Interviewer: The target is a bacterial RelE/ParE family toxin from a type II toxin-antitoxin system. Which part of it does the nanobody face?

Target sequence: MKKKAIYYEDRRNRRPVEKFINGFELKIKAKVLARIEFLEGRWQELRRPYVDALQEGLYELRVIFSGNQIRVIYAYMFSDYIVLLHGIIKKTREVPQEDMLKAKNRMNDFQMRFREGRIKLPKIE

Starting nanobody: QVQLQESGGGLVQAGGSLRLSCAVSGSAVSNNFMDWYRQAPGKQRELVASLLISGLALYADSVKGRFTITRDNAKNTVYLQMNSLKPEDTAVYYCHAWVLPPYGPRDLEEYWGQGTQVTVSS

Structure prediction before any mutation:
């Protein structure tokens, strides 16, 4: 059973995780995108240290590459989607509370707008 | 056991073309994240092109528009078509894969080919 990863969009149609990923050099960008595709296909099977449950329905995808500690915070939403909420370069063992709050607020915003009929989800093939 | 075997390297004049091949055994290329890396003498190995399982291709800026990564699932082979070659493209080119495991909660497994020399003379 495959899920489709999509980017959170704010009310001005900005995609902060897409911008975050596109800011990396090719080697890192390719690795992050490959890990997202792996998550789409294997979300039921992946465990620590590749993903981890955070709190309140948030999860992190872990990408360690060339000394970079990249985390993409995501949630399972809308039945068949993985919504990519927030990206960070982790400097500490734990995700900072500011980043957790940002991801939580984005998840709630997207859920609310979906319930209002204001989100168009891409087709799953 | 997964193995990657490159071929197609050689000596070519600037402006010329080569097609590198990477024959894959032990896994289907359609289940792999396939890459081409290169390493020039005295330099670090760098990613040149990446082909995701979805078919999305990514390229280093230095080769964008000149190089094309593709795969042929029937031949279980990945290609790097290199056009408009320049002397700065001279390097050992390596096929690389992150292989999707067939079962269980295992991560992607990394494999490298032996490398093939590309030399571009001016």
């Amino acid at each position: 059973m495959k899920k489709k990863a999509i980017y959170y969009e704010d009310r001005r149609n900005r995609r902060p995780v897409e911008k975050f990923i596109n800011g990396f050099e090719l080697k890192i960008k390719a690795k992050v995108l490959a890990r997202i595709e792996f998550l789409e296909g294997r979300w039921q099977e992946l465990r620590r240290p590749y993903v981890d449950a955070l709190q309140e329905g948030l999860y992190e995808l872990r990408v360690i590459f060339s000394g970079n500690q990249i985390r993409v915070i995501y949630a399972y939403m809308f039945s068949d989607y993985i919504v990519l909420l927030h990206g960070i370069i982790k400097k500490t063992r734990e995700v900072p509370q500011e980043d957790m709050l940002k991801a939580k607020n984005r998840m709630n915003d997207f859920q609310m707008r979906f319930r209002e009929g204001r989100i168009k989800l891409p087709k799953i093939e | 056991q997964v193995q990657l075997q490159e071929s197609g390297g050689g000596l070519v004049q600037a402006g010329g073309s080569l097609r590198l091949s990477c024959a894959v055994s032990g896994s289907a290329v359609s289940n792999n994240f396939m890459d081409w890396y290169r390493q020039a003498p005295g330099k670090q190995r760098e990613l040149v092109a990446s082909l995701l399982i979805s078919g999305l291709a990514l390229y280093a800026d230095s080769v964008k528009g000149r190089f094309t990564i593709t795969r042929d699932n029937a031949k279980n082979t990945v290609y790097l078509q290199m056009n408009s070659l320049k002397p700065e493209d001279t390097a050992v080119y390596y096929c690389h894969a992150w292989v999707l495991p067939p079962y269980g909660p295992r991560d992607l497994e990394e494999y490298w080919g032996q490398g093939t020399q590309v030399t571009v003379s001016s």

Designer: A mostly helical surface between target L26 and Y50, mixing hydrophobic and charged side chains. Numbering is sequential along each chain, with no antibody scheme. None of these binders has been made or assayed, so all structures and outcomes are predictions.

Interviewer: What happens in the opening round, with P101A and P102K in CDR3?

Designer: Predicted affinity is far lower. Binder 101 loses its backbone hydrogen bond to target R42, and neither new residue settles against the toxin. The prolines may have shaped the loop, or lysine may sit poorly near arginine.

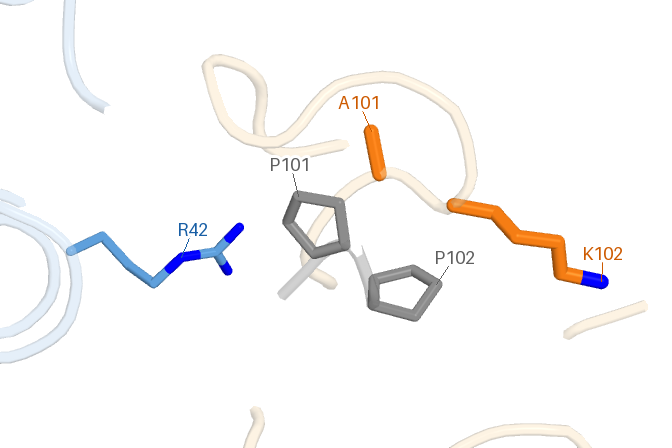
P101A and P102K beside target R42, with old side chains gray, new ones orange and target residues blue. These views use one predicted model apiece and draw its polar contacts as dashes; the discussion ignores those that don't recur across predictions.

Interviewer: And P105R, further along that loop?

Designer: It comes out ahead in the prediction and becomes the parent sequence, the base for subsequent substitutions. Proline only grazes target E45 and R47, and arginine only grazes R42 and E45, so the contacts don't explain the gain.

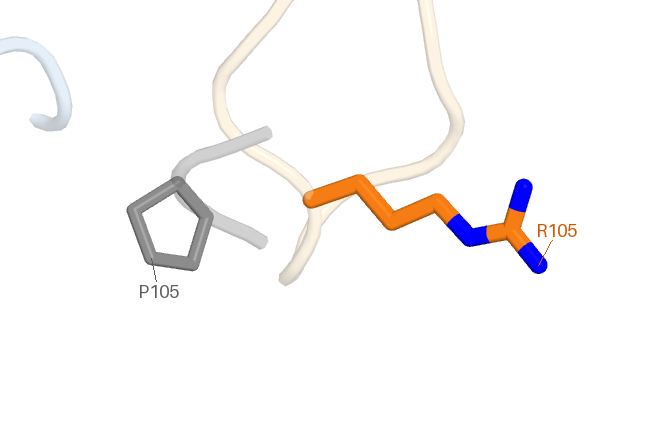
P105R, with the old binder laid onto the new pose and no target residue near enough to draw.

Interviewer: What does P102I do to that parent?

Designer: It is predicted to destabilize the complex and is dropped. Proline's faint touch on target R42 gives way to an isoleucine with no steady partner. Framework Y37 gains packing on target K27, apparently without compensating.

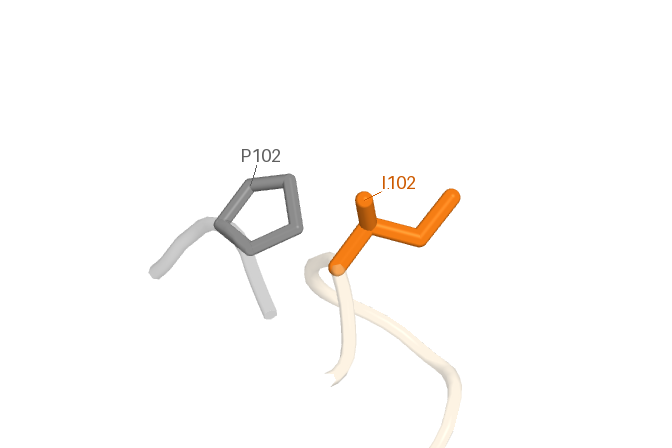
P102I, with no target residue near enough to draw.

Interviewer: How about F33Y in CDR1, with L52M and L58F in CDR2?

Designer: That is expected to be a much weaker binder. Binder Y33 adds hydrogen bonds to the backbone of target A34 and F38, and M52 keeps leucine's partners. But binder L58 lay against target L26, A30 and L33, while phenylalanine reaches only L33. The ring may fit badly, though no single substitution can be blamed.

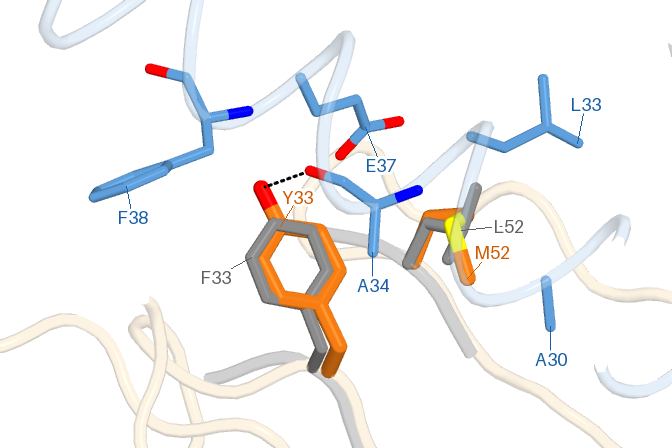
L52M and F33Y among target A30, L33, A34, E37 and F38.

Interviewer: Suppose F33N and CDR3's L108Q accompany the reversion R105P?

Designer: The combination is computed to be unfavorable. Binder N33 retains target A34 but gives up E37, Q108 loses leucine's packing on target F38, and P105 has no lasting contact. The pose also shifts, so the cause is hard to place.

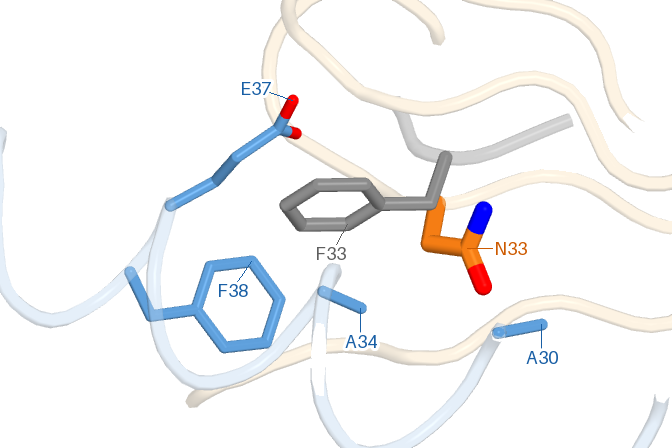
F33N with target A30, A34, E37 and F38.

Interviewer: And F33N alone?

Designer: It comes out behind in the prediction, so the parent still carries only P105R. The smaller side chain again loses target E37, while binder L47 and L58 lose target K27 and L33 respectively. In this background, the ring seems to support the surrounding packing.

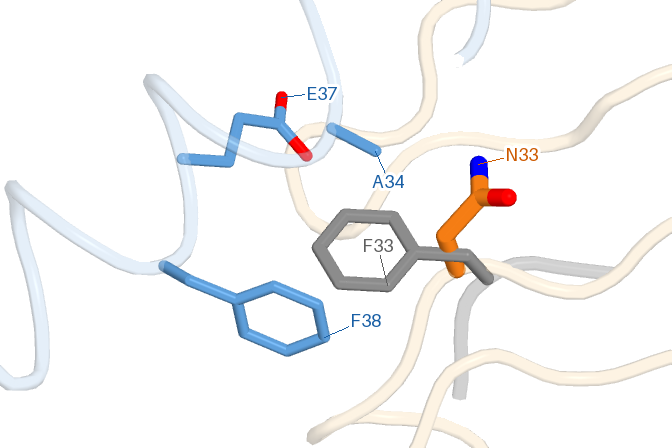
F33N with target A34, E37 and F38.

Interviewer: What about P101I, P102I and L108E together in CDR3?

Designer: They are predicted to stabilize the complex, and all enter the parent sequence. Binder I102 now nestles against target F38, R42, E45 and L46. Position 101 loses target F38 and trades its backbone hydrogen bond from R42 to Y50. Binder E108 exchanges leucine's packing on target F38 for salt bridges to K31 and R35, whose positive charges suit an acid. Elsewhere, binder W98 gains target K31 and A34, and binder F33 loses target E37. Since P102I alone was unfavorable, its companions probably help position it.

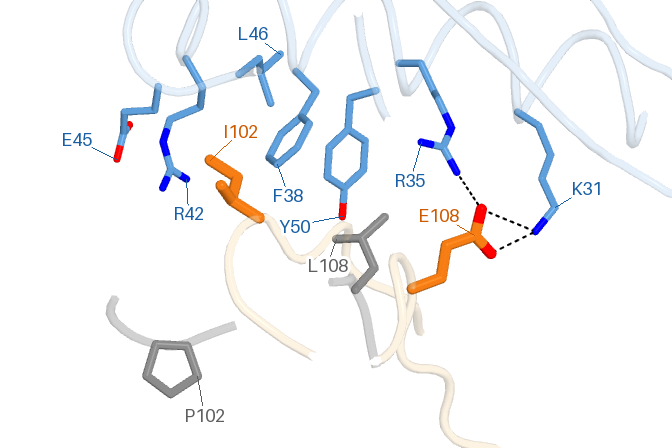
P102I and L108E with target K31, R35, F38, R42, E45, L46 and Y50, the old binder laid onto the new pose.

Interviewer: How does a round with L58I in CDR2 and L100V in CDR3 go?

Designer: Predicted affinity is lower, and neither is kept. Binder I58 adds target K29, and V100 still rests on target R35 and F38. However, binder I101 loses its hydrogen bond to target Y50, and binder S54 its packing on target E37. Both new side chains branch close to the backbone, which may disturb the loops.

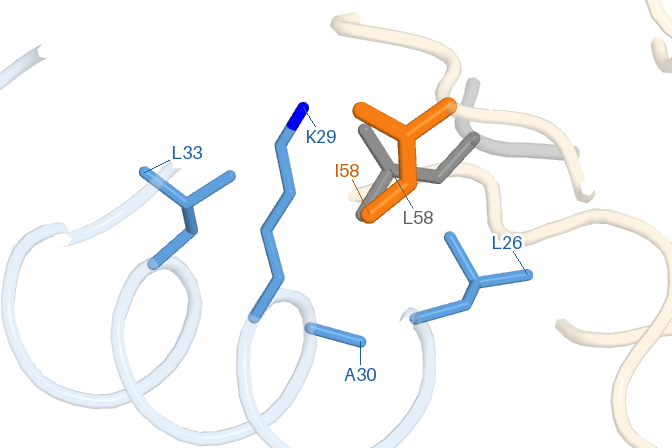
L58I with target L26, K29, A30 and L33.

Interviewer: What if F33N is paired with Y103G in CDR3?

Designer: The pair is computed to be favorable and joins the parent sequence. Binder Y103 had no steady contact, whereas glycine makes a backbone hydrogen bond to target Y50, replacing the one from binder I101. Binder N33 merely brushes target A34, which binder L52 regains, and binder I53 loses its backbone hydrogen bond to target E37. Glycine's flexibility may help the loop approach, and the ring at 33, already off target E37, may matter less now. The two effects aren't separated.

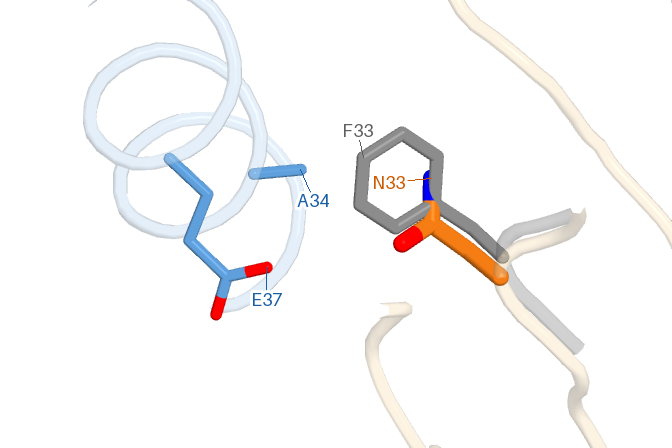
F33N with target A34 and E37.

Interviewer: What follows from I102P and E108M?

Designer: The design falls far behind in the prediction. Proline loses all of isoleucine's packing on target F38, R42, E45 and L46. Methionine lies against target R35, F38 and Y50, but cannot keep the salt bridge to K31. The pose shifts, suggesting that one or both old residues anchor the loop.

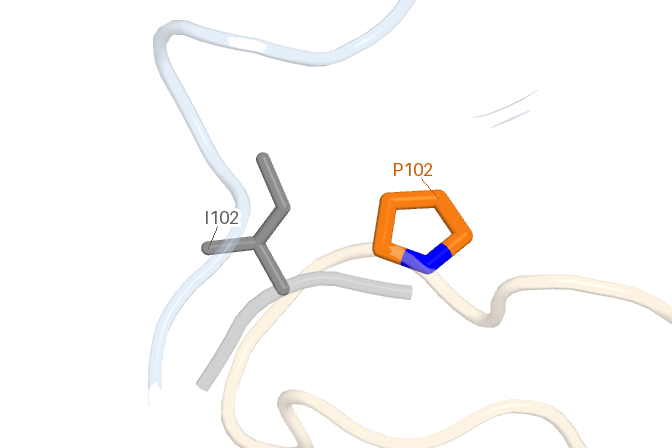
I102P, with the old binder laid onto the new pose and no target residue near enough to draw.

Interviewer: And L100I?

Designer: Predicted affinity is essentially unchanged, so leucine stays. Both isomers cover target A34, R35 and F38, which seem to accept either shape. Binder E108 gains a salt bridge to target R35 without an evident net benefit.

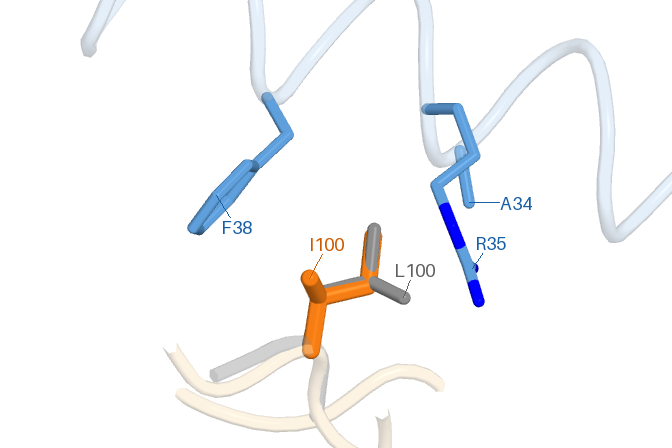
L100I with target A34, R35 and F38.

Interviewer: How do N33D and CDR3's D107N fare?

Designer: They are predicted to destabilize the complex greatly. Binder D33 brings a negative charge close to target E37. Binder N107 reaches target P49 and Y50 but forfeits aspartate's salt bridge to R35. Adding a repulsion while removing an attraction is a plausible cause, though their shares are unknown.

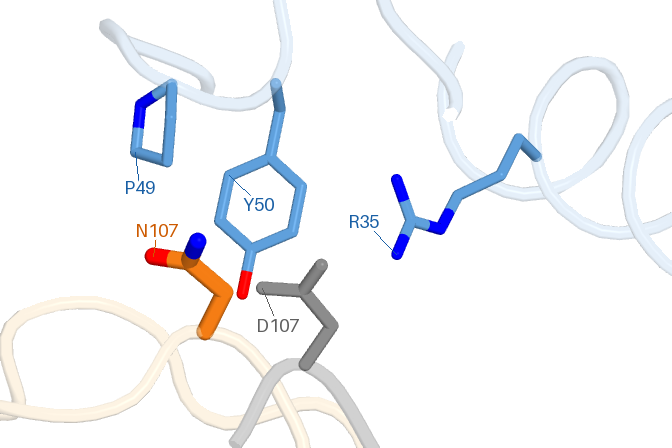
D107N with target R35, P49 and Y50.

Interviewer: What does S54I do in CDR2?

Designer: It is expected to give a weaker binder. Serine holds target E37 through both side-chain and backbone hydrogen bonds, while isoleucine only leans against it. Nearby, binder L52 loses target A34 and E37. A small hydroxyl-bearing residue appears to suit that carboxylate better than a bulky hydrocarbon.

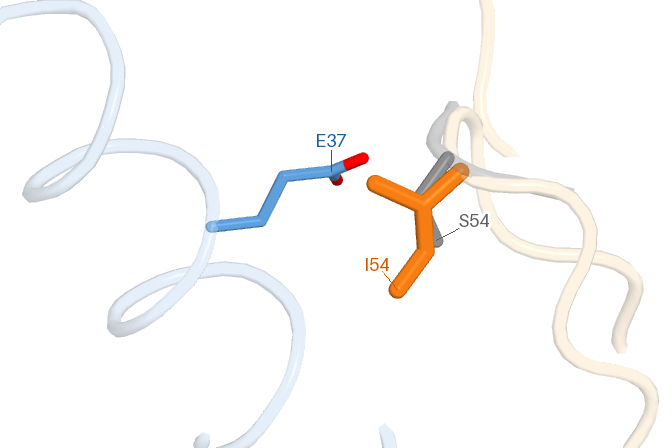
S54I with target E37.

Interviewer: And N33M, L56K and I102R, one in each CDR?

Designer: That round is computed to be strongly unfavorable. Binder M33 gains packing on target A30 and A34, and position 56 remains at the fringe. Binder R102 forms a salt bridge to target E45, but sits near the like charge of R42 and loses isoleucine's broad packing. That is the likeliest cause, though it isn't isolated.

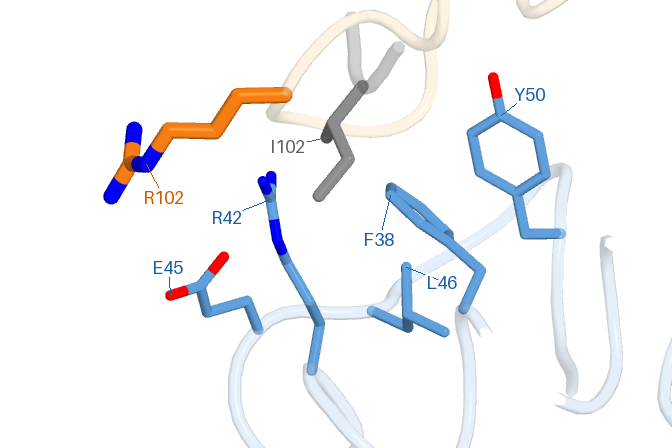
I102R with target F38, R42, E45, L46 and Y50.

Interviewer: What about L100Y with I101P?

Designer: Predicted affinity is lower, and the parent stands. Tyrosine keeps target F38 but loses A34 and R35, while proline gives up isoleucine's light touch on F38 and Y50. Binder W98 also leaves target K31 and A34 for F65. A larger ring or a stiffer backbone may be rearranging the loop.

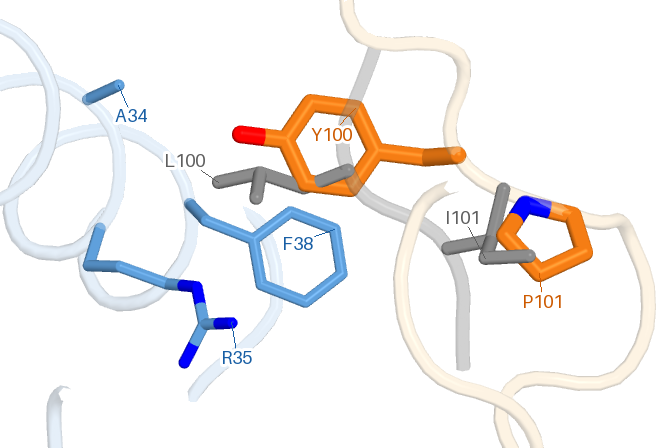
L100Y and I101P with target A34, R35 and F38.

Interviewer: Which design is best overall?

Designer: The one carrying F33N, P101I, P102I, Y103G, P105R and L108E. It comes out far ahead of the start in the prediction, with a confidently modelled interface.

Final nanobody: QVQLQESGGGLVQAGGSLRLSCAVSGSAVSNNNMDWYRQAPGKQRELVASLLISGLALYADSVKGRFTITRDNAKNTVYLQMNSLKPEDTAVYYCHAWVLIIGGRRDEEEYWGQGTQVTVSS

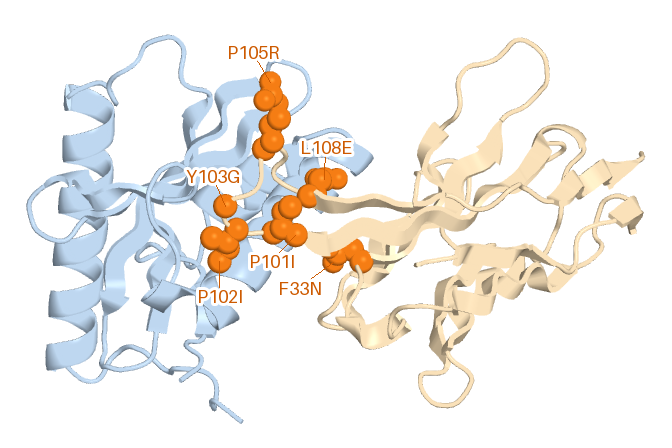
The whole final complex, with the target pale blue, the binder pale orange and side chains that differ from the start as orange spheres.

Interviewer: So what does this target want from a binder?

Designer: The predictions favor hydrophobic packing along the helical face, with matched polar partners. Binder L47, L52 and L58 cover the stretch from target L26 to E37, and binder W98 lies on target K31 and A34. Leucine or isoleucine at binder 100 suits target A34, R35 and F38. Isoleucine at 102 fits against target F38, R42, E45 and L46, provided the surrounding loop places it there.

For polar contacts, they favor serine at binder 54 for target E37, acids at 107 and 108 for target R35 and K31, and glycine at 103 for a backbone hydrogen bond to target Y50. Arginine at 105 is favored for unclear reasons.

Designs fare worse in the predictions when they put like charges near target E37 or R42, remove those acids or that serine, or place aromatic rings at binder 58 or 100, although most of that evidence comes from combined substitutions. Context matters too: F33N and P102I are each computed to be unfavorable alone, yet both belong to the best predicted design.